# Substitutions in a nanobody directed at a bacterial DUF971 domain-containing protein

Target, a bacterial DUF971 domain-containing protein: MKTPIKIERIEGAGVKIKWNSGEENLLGFETLRTHCPCATCREKRGDSSHSKPITGGTSLLKVIEHTKDEELKLNQIRLIGNYAIGLDWADGHSTGIYTFQYLNELTERA

Starting nanobody, numbered sequentially: QVQLQESGGGLVQAGGSLRLSCAASGNESVFLAMGWYRQAPGKEREFVAAIYRDGPLGYADSVKGRFTISRDNAKNTVYLQMNSLKPEDTAVYYCASIFDDYWGQGTQVTVSS

Backbone model:
Amino acid sequence: MKTPIKIERIEGAGVKIKWNSGEENLLGFETLRTHCPCATCREKRGDSSHSKPITGGTSLLKVIEHTKDEELKLNQIRLIGNYAIGLDWADGHSTGIYTFQYLNELTERA
Amino acid sequence: QVQLQESGGGLVQAGGSLRLSCAASGNESVFLAMGWYRQAPGKEREFVAAIYRDGPLGYADSVKGRFTISRDNAKNTVYLQMNSLKPEDTAVYYCASIFDDYWGQGTQVTVSS
């Protein structure tokens, strides 16, 4: 099983992972953010099995938005147990639990 | 604020032993997953050994059987016992968190033939 032996934030690029296999991979901040595994982010991607009734006629597009820079600026990486990391983004998003298996899957999709 | 401080480096003859220490202060969660890395002049920094809360995770092939990583949770300290040292082990040795960008200042190990 692949387990990280070093993770580094690379400014302007992403998170570099060195695995116990000897492999090194770089996951861009955009890749990590858009594939955040939390329930809210999975729903936005359509990954959940949830269906909703069609709502009628009116949408309100005004939302207080963080900049794309804040959404992609990674402030901290936290160890969760001995199987996952959490990522704390500058816009306050911190709810994703990225298992080591999931991180490896993301490196394989790139 | 997290601080990592290495100690125990020095000059030793080939075949000798050294024990490095890495004391962590500040956020105790950084101590849960730590590693040793080394950099010889003109070379890239390379992995030596890593330890998680449950014990040693692994070693670089070049040091297996000679180096042992361990931890003392009461002192928030990680150790690297280096036996059967070779001249190619000469490097600056760094401890670091595995999961973020906290690094020690490094300690020089020099192995003479």

All structures and outcomes described here are computed predictions, not experimental measurements.

## Variant 1

Binder aspartate 100, which forms a salt bridge with target Arg9 and a backbone hydrogen bond to Lys6, is changed to glycine. According to the prediction, this makes the binder worse at holding the target. No reliable pose emerges, possibly reflecting the lost charge and a more flexible CDR3.

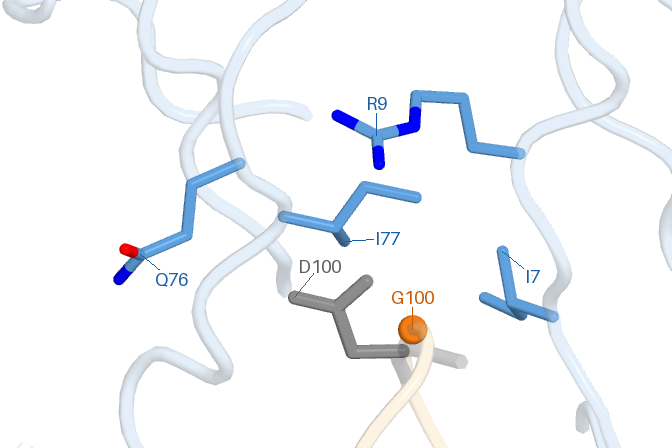
Aspartate 100 to glycine, with the old side chain gray, the new residue orange, and target Ile7, Arg9 and Ile77 blue. Here and below, any dashes link polar atoms that lie close in one sampled model; the text goes by what most predictions agree on, which may be fewer bonds.

## Variant 2

Serine 97, whose backbone hydrogen-bonds to target Lys6, is changed to glutamate. The interface is expected to become weaker. The binder cannot be placed with confidence; the longer, charged side chain may not fit here.

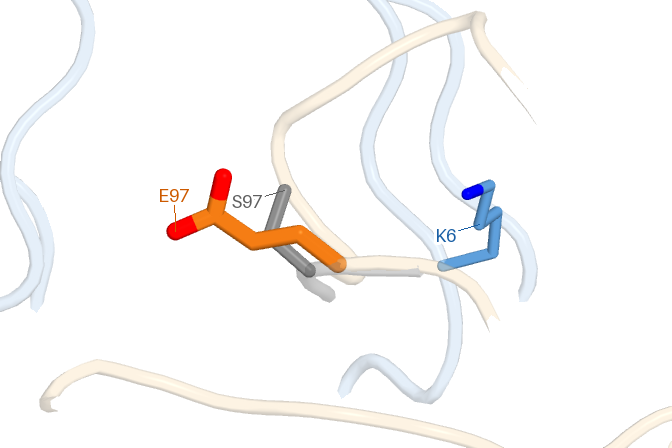
Serine 97 to glutamate, with target Lys6.

## Variant 3

Leucine 57 to methionine accompanies phenylalanine 99 to isoleucine. Leu57 rests on target Thr3, and Phe99 on target Pro4, Ile7, Leu79, Ile85 and Phe100. The pair leaves the nanobody a far stronger predicted binder and is carried forward. Met57 keeps the Thr3 contact, Ile99 meets target Ile7 and Ile77, and binder Asp101 loses its hydrogen bond to the Arg9 backbone. A compact branched residue may suit this hydrophobic patch, although neither substitution is tested alone.

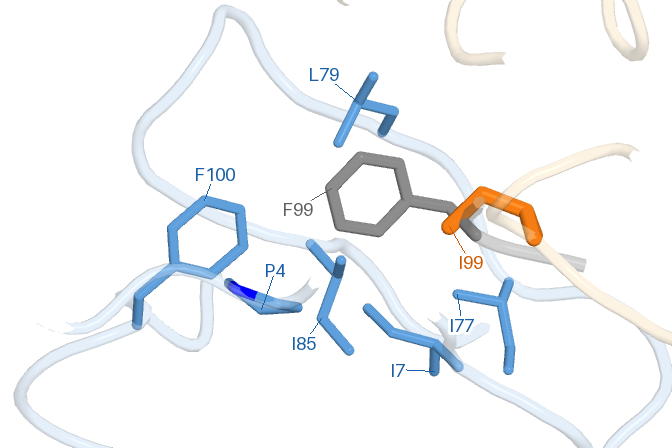
Phenylalanine 99 to isoleucine, with target Ile7, Ile77 and Leu79.

## Variant 4

The substitutions are phenylalanine 31 to tyrosine, leucine 32 to aspartate and arginine 53 to aspartate. Of the old residues, only Leu32 reaches the target, grazing Leu79. The model suggests that affinity stays about where it was, and the running best stands. Asp32 and Asp53 only brush target Leu79 and Asn82, respectively, while binder Met57 gains target Ile5. The substituted positions appear peripheral.

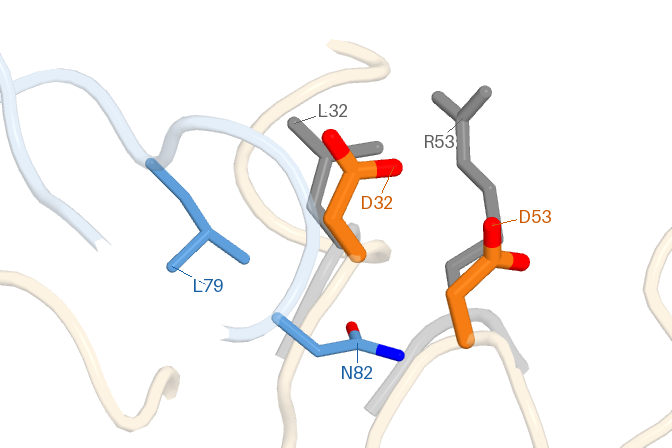
Leucine 32 and arginine 53 to aspartate, with target Leu79 and Asn82.

## Variant 5

Alanine 50 to proline accompanies isoleucine 98 to tyrosine. Ala50 grazes target Ile5; Ile98 lies against Ile5 and Lys6 and pairs backbones with Ile7. Engineered into the running best, these substitutions greatly loosen predicted binding. No dependable pose results. Proline may distort its strand, or tyrosine may crowd the interface.

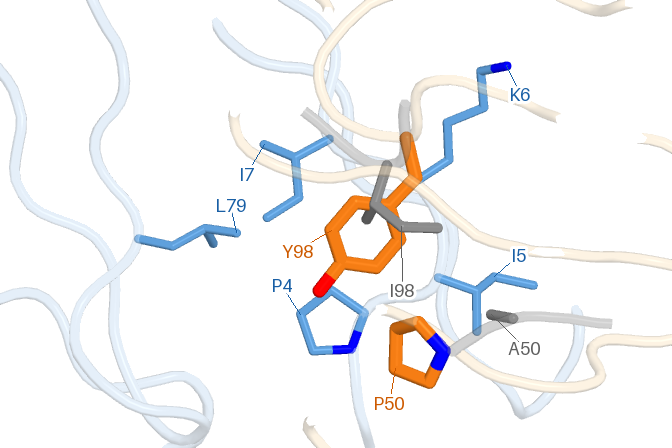
Isoleucine 98 to tyrosine and alanine 50 to proline, with target Ile5, Lys6 and Ile7.

## Variant 6

Proline 56, which has no persistent target contact, is changed to tyrosine. According to the prediction, the binder holds the target better, and this becomes the running best. Tyr56 rests on target Thr3, displacing binder Met57, and hydrogen-bonds to target Asn20. Binder Leu32 and Asp54 settle against target Leu79 and Asn82, respectively, suggesting a closer overall fit.

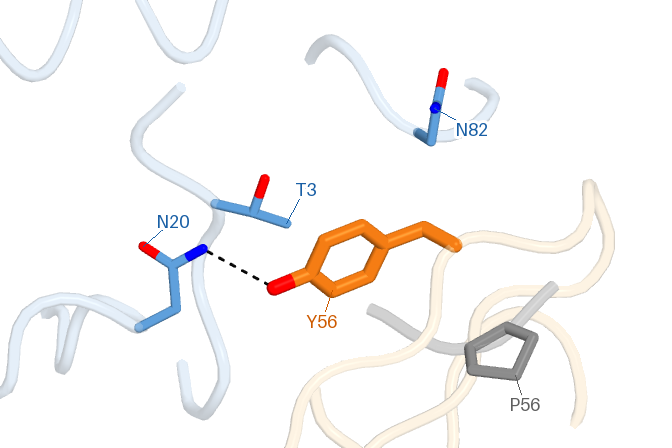
Proline 56 to tyrosine, with the old binder laid onto the new pose beside target Thr3, Asn20 and Asn82.

## Variant 7

The substitutions are serine 29 to tyrosine, leucine 32 to aspartate and aspartate 100 to glutamate. Ser29 has no stable contact, Leu32 lies on target Leu79, and Asp100 bridges to Arg9 while its backbone bonds to Lys6 and Ile7. Under these substitutions, the modelled interface becomes weaker. Glu100 keeps those bonds, adds packing on target Arg9 and Ile77, and hydrogen-bonds to the Ile77 backbone. Tyr29 and Asp32 merely graze target Gln76 and Leu79, respectively. Lost hydrophobic packing may contribute, but is not isolated.

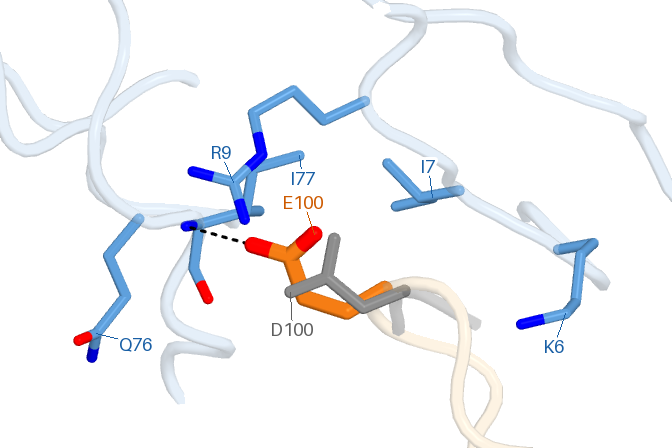
Aspartate 100 to glutamate, with target Arg9, Gln76 and Ile77.

## Variant 8

This variant combines aspartate 54 to lysine, isoleucine 98 to phenylalanine and isoleucine 99 to glutamate. On the target, Asp54 meets Asn82, Ile98 spans Ile5 to Ile7, and Ile99 covers Ile7, Ile77 and Leu79. The combination leaves a far weaker predicted binder, with no settled pose. Charge in the hydrophobic patch and bulk at position 98 are both plausible causes.

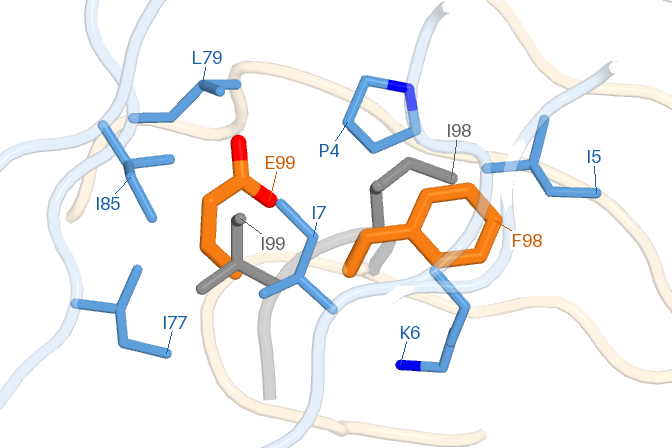
Isoleucine 99 to glutamate and isoleucine 98 to phenylalanine, laid onto the earlier pose beside target Ile5, Ile7, Ile77 and Leu79.

## Variant 9

Serine 29 to tyrosine and aspartate 100 to glutamate now accompany alanine 33 to glycine. Ser29 lacks a steady partner, Ala33 grazes target Leu79, and Asp100 engages Lys6, Ile7 and Arg9. The model suggests that affinity is lower than before. Glu100 retains its predecessor's bonds and adds target Ile77, while Tyr29 and Gly33 brush Leu79. These contacts do not explain the decline.

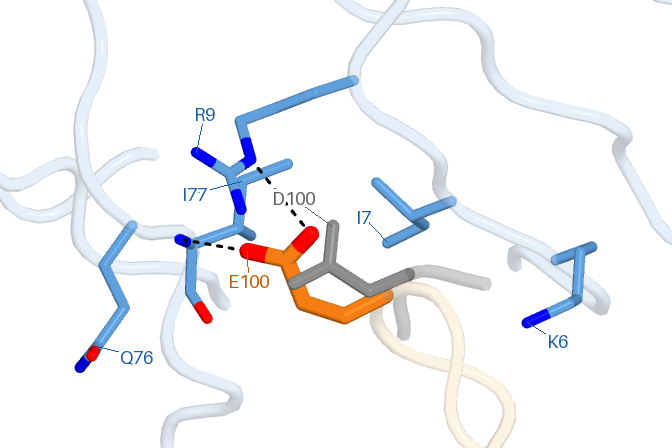
Aspartate 100 to glutamate, with target Lys6, Ile7, Arg9 and Ile77.

## Variant 10

Alanine 50 to threonine accompanies isoleucine 98 to tryptophan. Ala50 lightly touches target Ile5, and Ile98 lies along Ile5 to Ile7. In the running best, the pair is predicted to loosen binding sharply. The pose is uncertain, and aromatic bulk at position 98 is again a likely contributor.

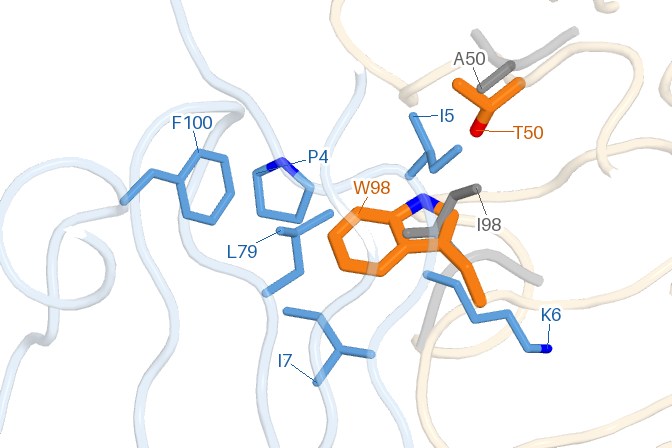
Isoleucine 98 to tryptophan and alanine 50 to threonine, with target Ile5, Lys6 and Ile7.

## Variant 11

Isoleucine 98, which contacts target Ile5, Lys6 and Ile7, is changed to valine. According to the prediction, the binder holds the target about equally well, so isoleucine stays. Val98 loses Lys6 but keeps the Ile5 packing and Ile7 backbone bond, which apparently suffice.

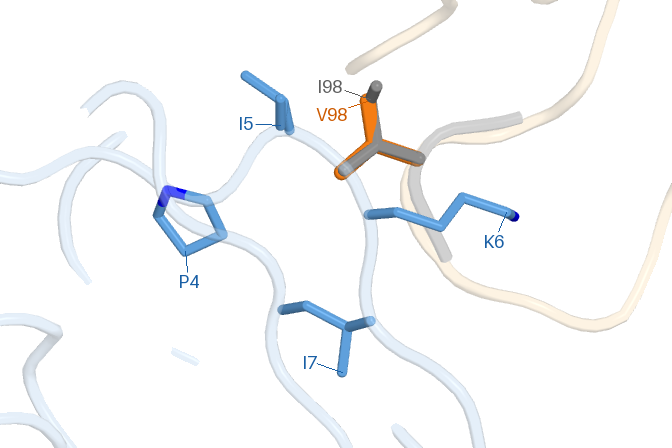
Isoleucine 98 to valine, with target Ile5, Lys6 and Ile7.

## Variant 12

Tyrosine 52 to phenylalanine accompanies tyrosine 56 to isoleucine. Tyr52 sits among target Thr3, Leu79, Asn82 and Phe100 and hydrogen-bonds to the Pro4 backbone; Tyr56 engages target Thr3 and Asn20. The interface is expected to become much weaker. No trustworthy pose remains, perhaps because both hydrogen-bonding hydroxyls are removed.

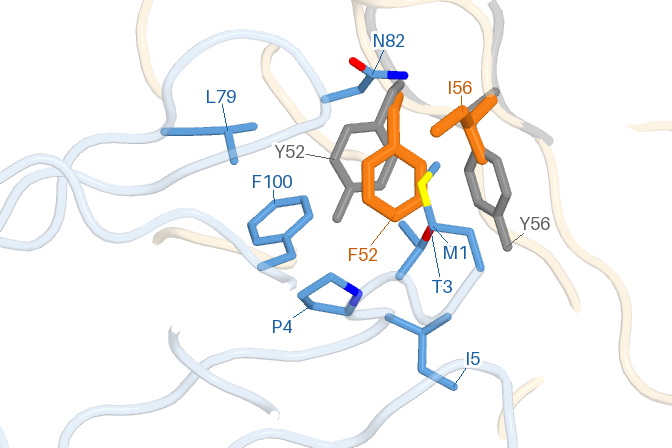
Tyrosine 52 to phenylalanine and tyrosine 56 to isoleucine, laid onto the earlier pose beside target Thr3, Pro4 and Asn82.

## Variant 13

Alanine 33 to glycine accompanies aspartate 100 to glutamate. Ala33 grazes target Leu79, and Asp100 holds Lys6, Ile7 and Arg9. The pair leaves a weaker predicted binder. Glu100 keeps those partners, packs against Arg9 and adds target Ile77, so the contacts offer no clear cause.

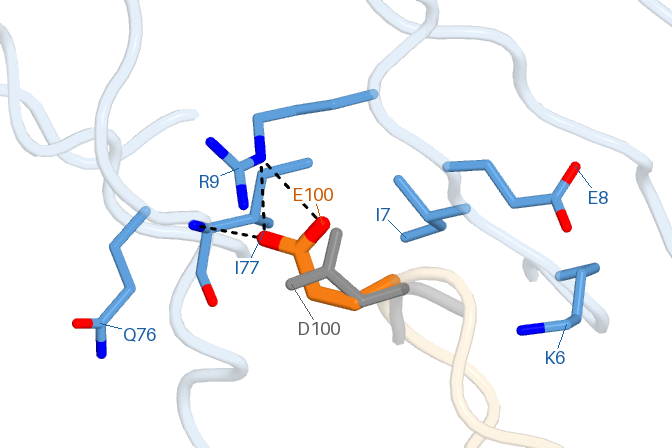
Aspartate 100 to glutamate, with target Ile7, Arg9 and Ile77.

## Variant 14

The substitutions are tyrosine 52 to isoleucine, serine 97 to aspartate and isoleucine 98 to valine. Tyr52 fills the site beside target Pro4, while Ser97 and Ile98 line target Ile5 to Ile7. The model suggests that affinity is far lower than before, and gives no reliable pose. Because Val98 alone is tolerated, the lost tyrosine or another acid at position 97 is the likelier cause.

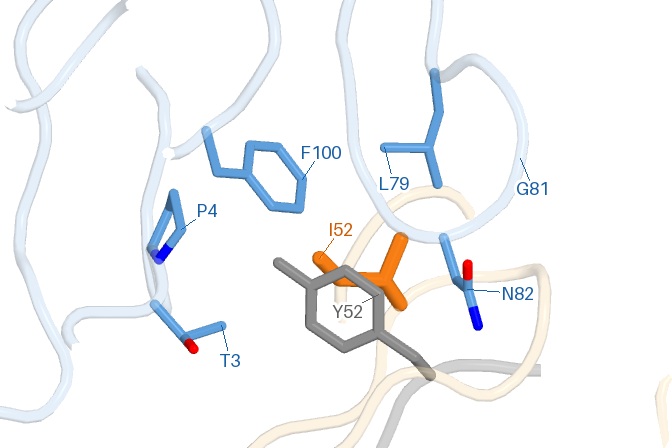
Tyrosine 52 to isoleucine, with target Thr3, Pro4, Leu79 and Phe100.

## Variant 15

Glycine 58, without a lasting target contact, is changed to valine. Engineered into the running best, the substitution tightens predicted binding and is retained. Val58 rests on target Thr3, and binder Tyr56 trades its hydrogen bond with target Asn20 for packing against Asn82. The added nonpolar surface probably covers Thr3 more fully.

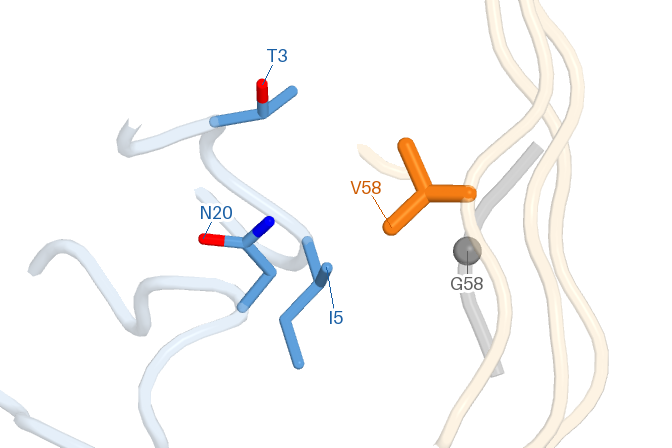
Glycine 58 to valine, with target Thr3, Ile5 and Asn20.

## Variant 16

Aspartate 100, the salt-bridge partner of target Arg9, is changed to asparagine. According to the prediction, this makes the binder worse at holding the target. The backbone bonds to target Lys6 and Ile7 survive, but the salt bridge disappears and binder Ile98 leaves Lys6. Since asparagine is similar in size, charge appears to matter.

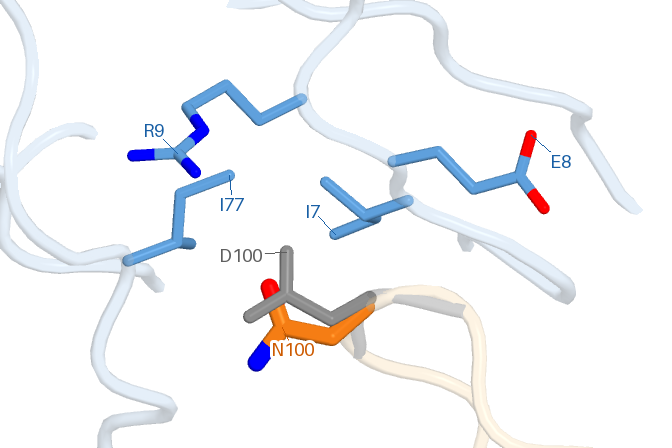
Aspartate 100 to asparagine, with target Ile7, Glu8 and Arg9.

## Variant 17

Serine 29 to tyrosine, alanine 33 to glycine and aspartate 100 to glutamate are combined again. Ser29 has no stable contact, Ala33 grazes target Leu79, and Asp100 engages Lys6, Ile7 and Arg9. The modelled interface becomes stronger, and all three are kept. Glu100 preserves those bonds, lies against Arg9 and hydrogen-bonds to its backbone. Tyr29 brushes target Gln76, Gly33 grazes Leu79, and binder Ile98 loses Lys6.

Only Val58 distinguishes this design from variant 9, where Glu100 reaches target Ile77. Val58 may shift the pose so that glutamate follows Arg9 more closely, though no single substitution can be credited.

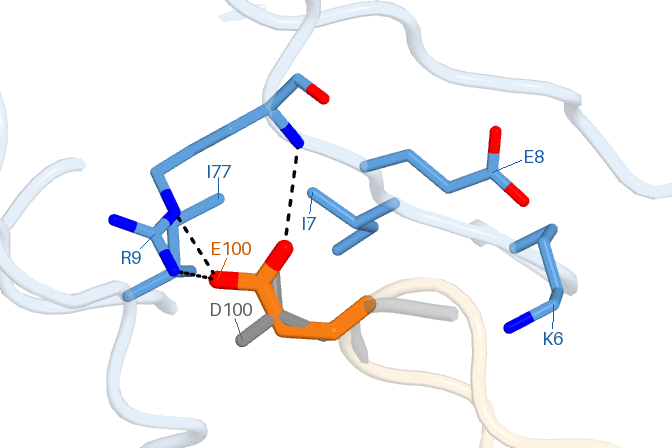
Aspartate 100 to glutamate, with target Lys6, Ile7, Glu8 and Arg9.

## Variant 18

Isoleucine 98, which lies on target Ile5 and Ile7 and pairs backbones with Ile7, is changed to tyrosine. This leaves a far weaker predicted binder. Tyr98 keeps the backbone pairing, contacts target Pro4, Ile5 and Leu79, and hydrogen-bonds to the Pro4 backbone. Binder Tyr37 gains packing on target Lys6, but Val58 loses target Thr3 and Asn20, suggesting that the ring levers CDR2 away.

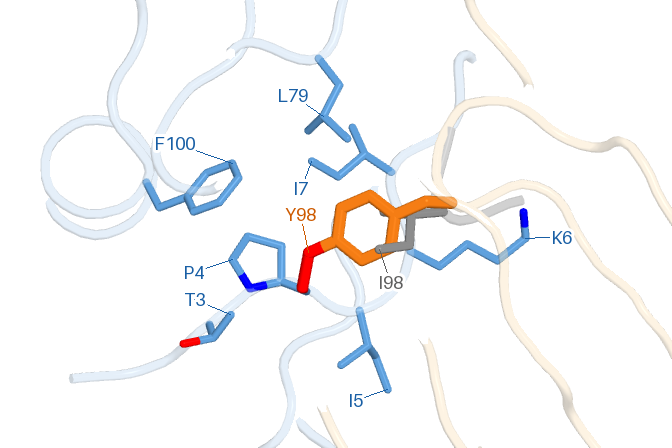
Isoleucine 98 to tyrosine, with target Pro4, Ile5, Ile7 and Leu79.

## Final design and target preferences

The best design overall is variant 17, predicted to bind far better than the start: QVQLQESGGGLVQAGGSLRLSCAASGNEYVFLGMGWYRQAPGKEREFVAAIYRDGYMVYADSVKGRFTISRDNAKNTVYLQMNSLKPEDTAVYYCASIIEDYWGQGTQVTVSS

It carries Tyr29, Gly33, Tyr56, Met57, Val58, Ile99 and Glu100.

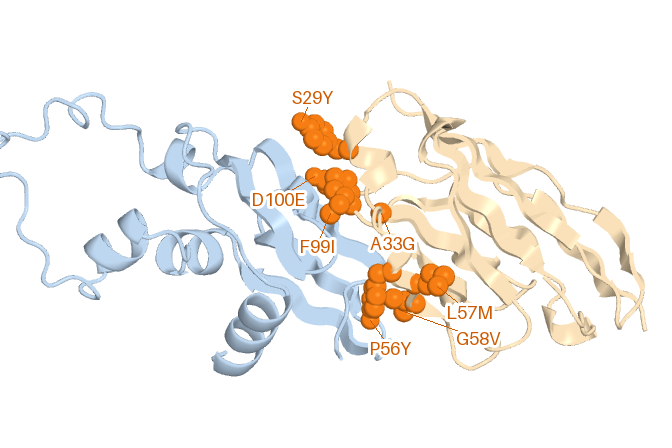
The final complex, with the target pale blue, the binder pale orange and substituted side chains as orange spheres.

The predictions favor a CDR3 whose backbone at positions 97, 98 and 100 hydrogen-bonds to the target strand at Lys6 and Ile7, supported by framework Tyr37, Phe47 and Trp103. They favor isoleucine or valine at 98, isoleucine at 99 against target Ile7, Ile77 and Leu79, and an acid at 100 facing Arg9. Glutamate there accompanies a gain only when Val58 is present. In CDR2, they favor Tyr52 bonded to target Pro4, with Tyr56 and Val58 covering target Thr3.

They disfavor aromatics at 98, acids at 97 and loss of charge at 100. On the weaker evidence of combined substitutions, they also disfavor an acid at 99 and replacement of Tyr52.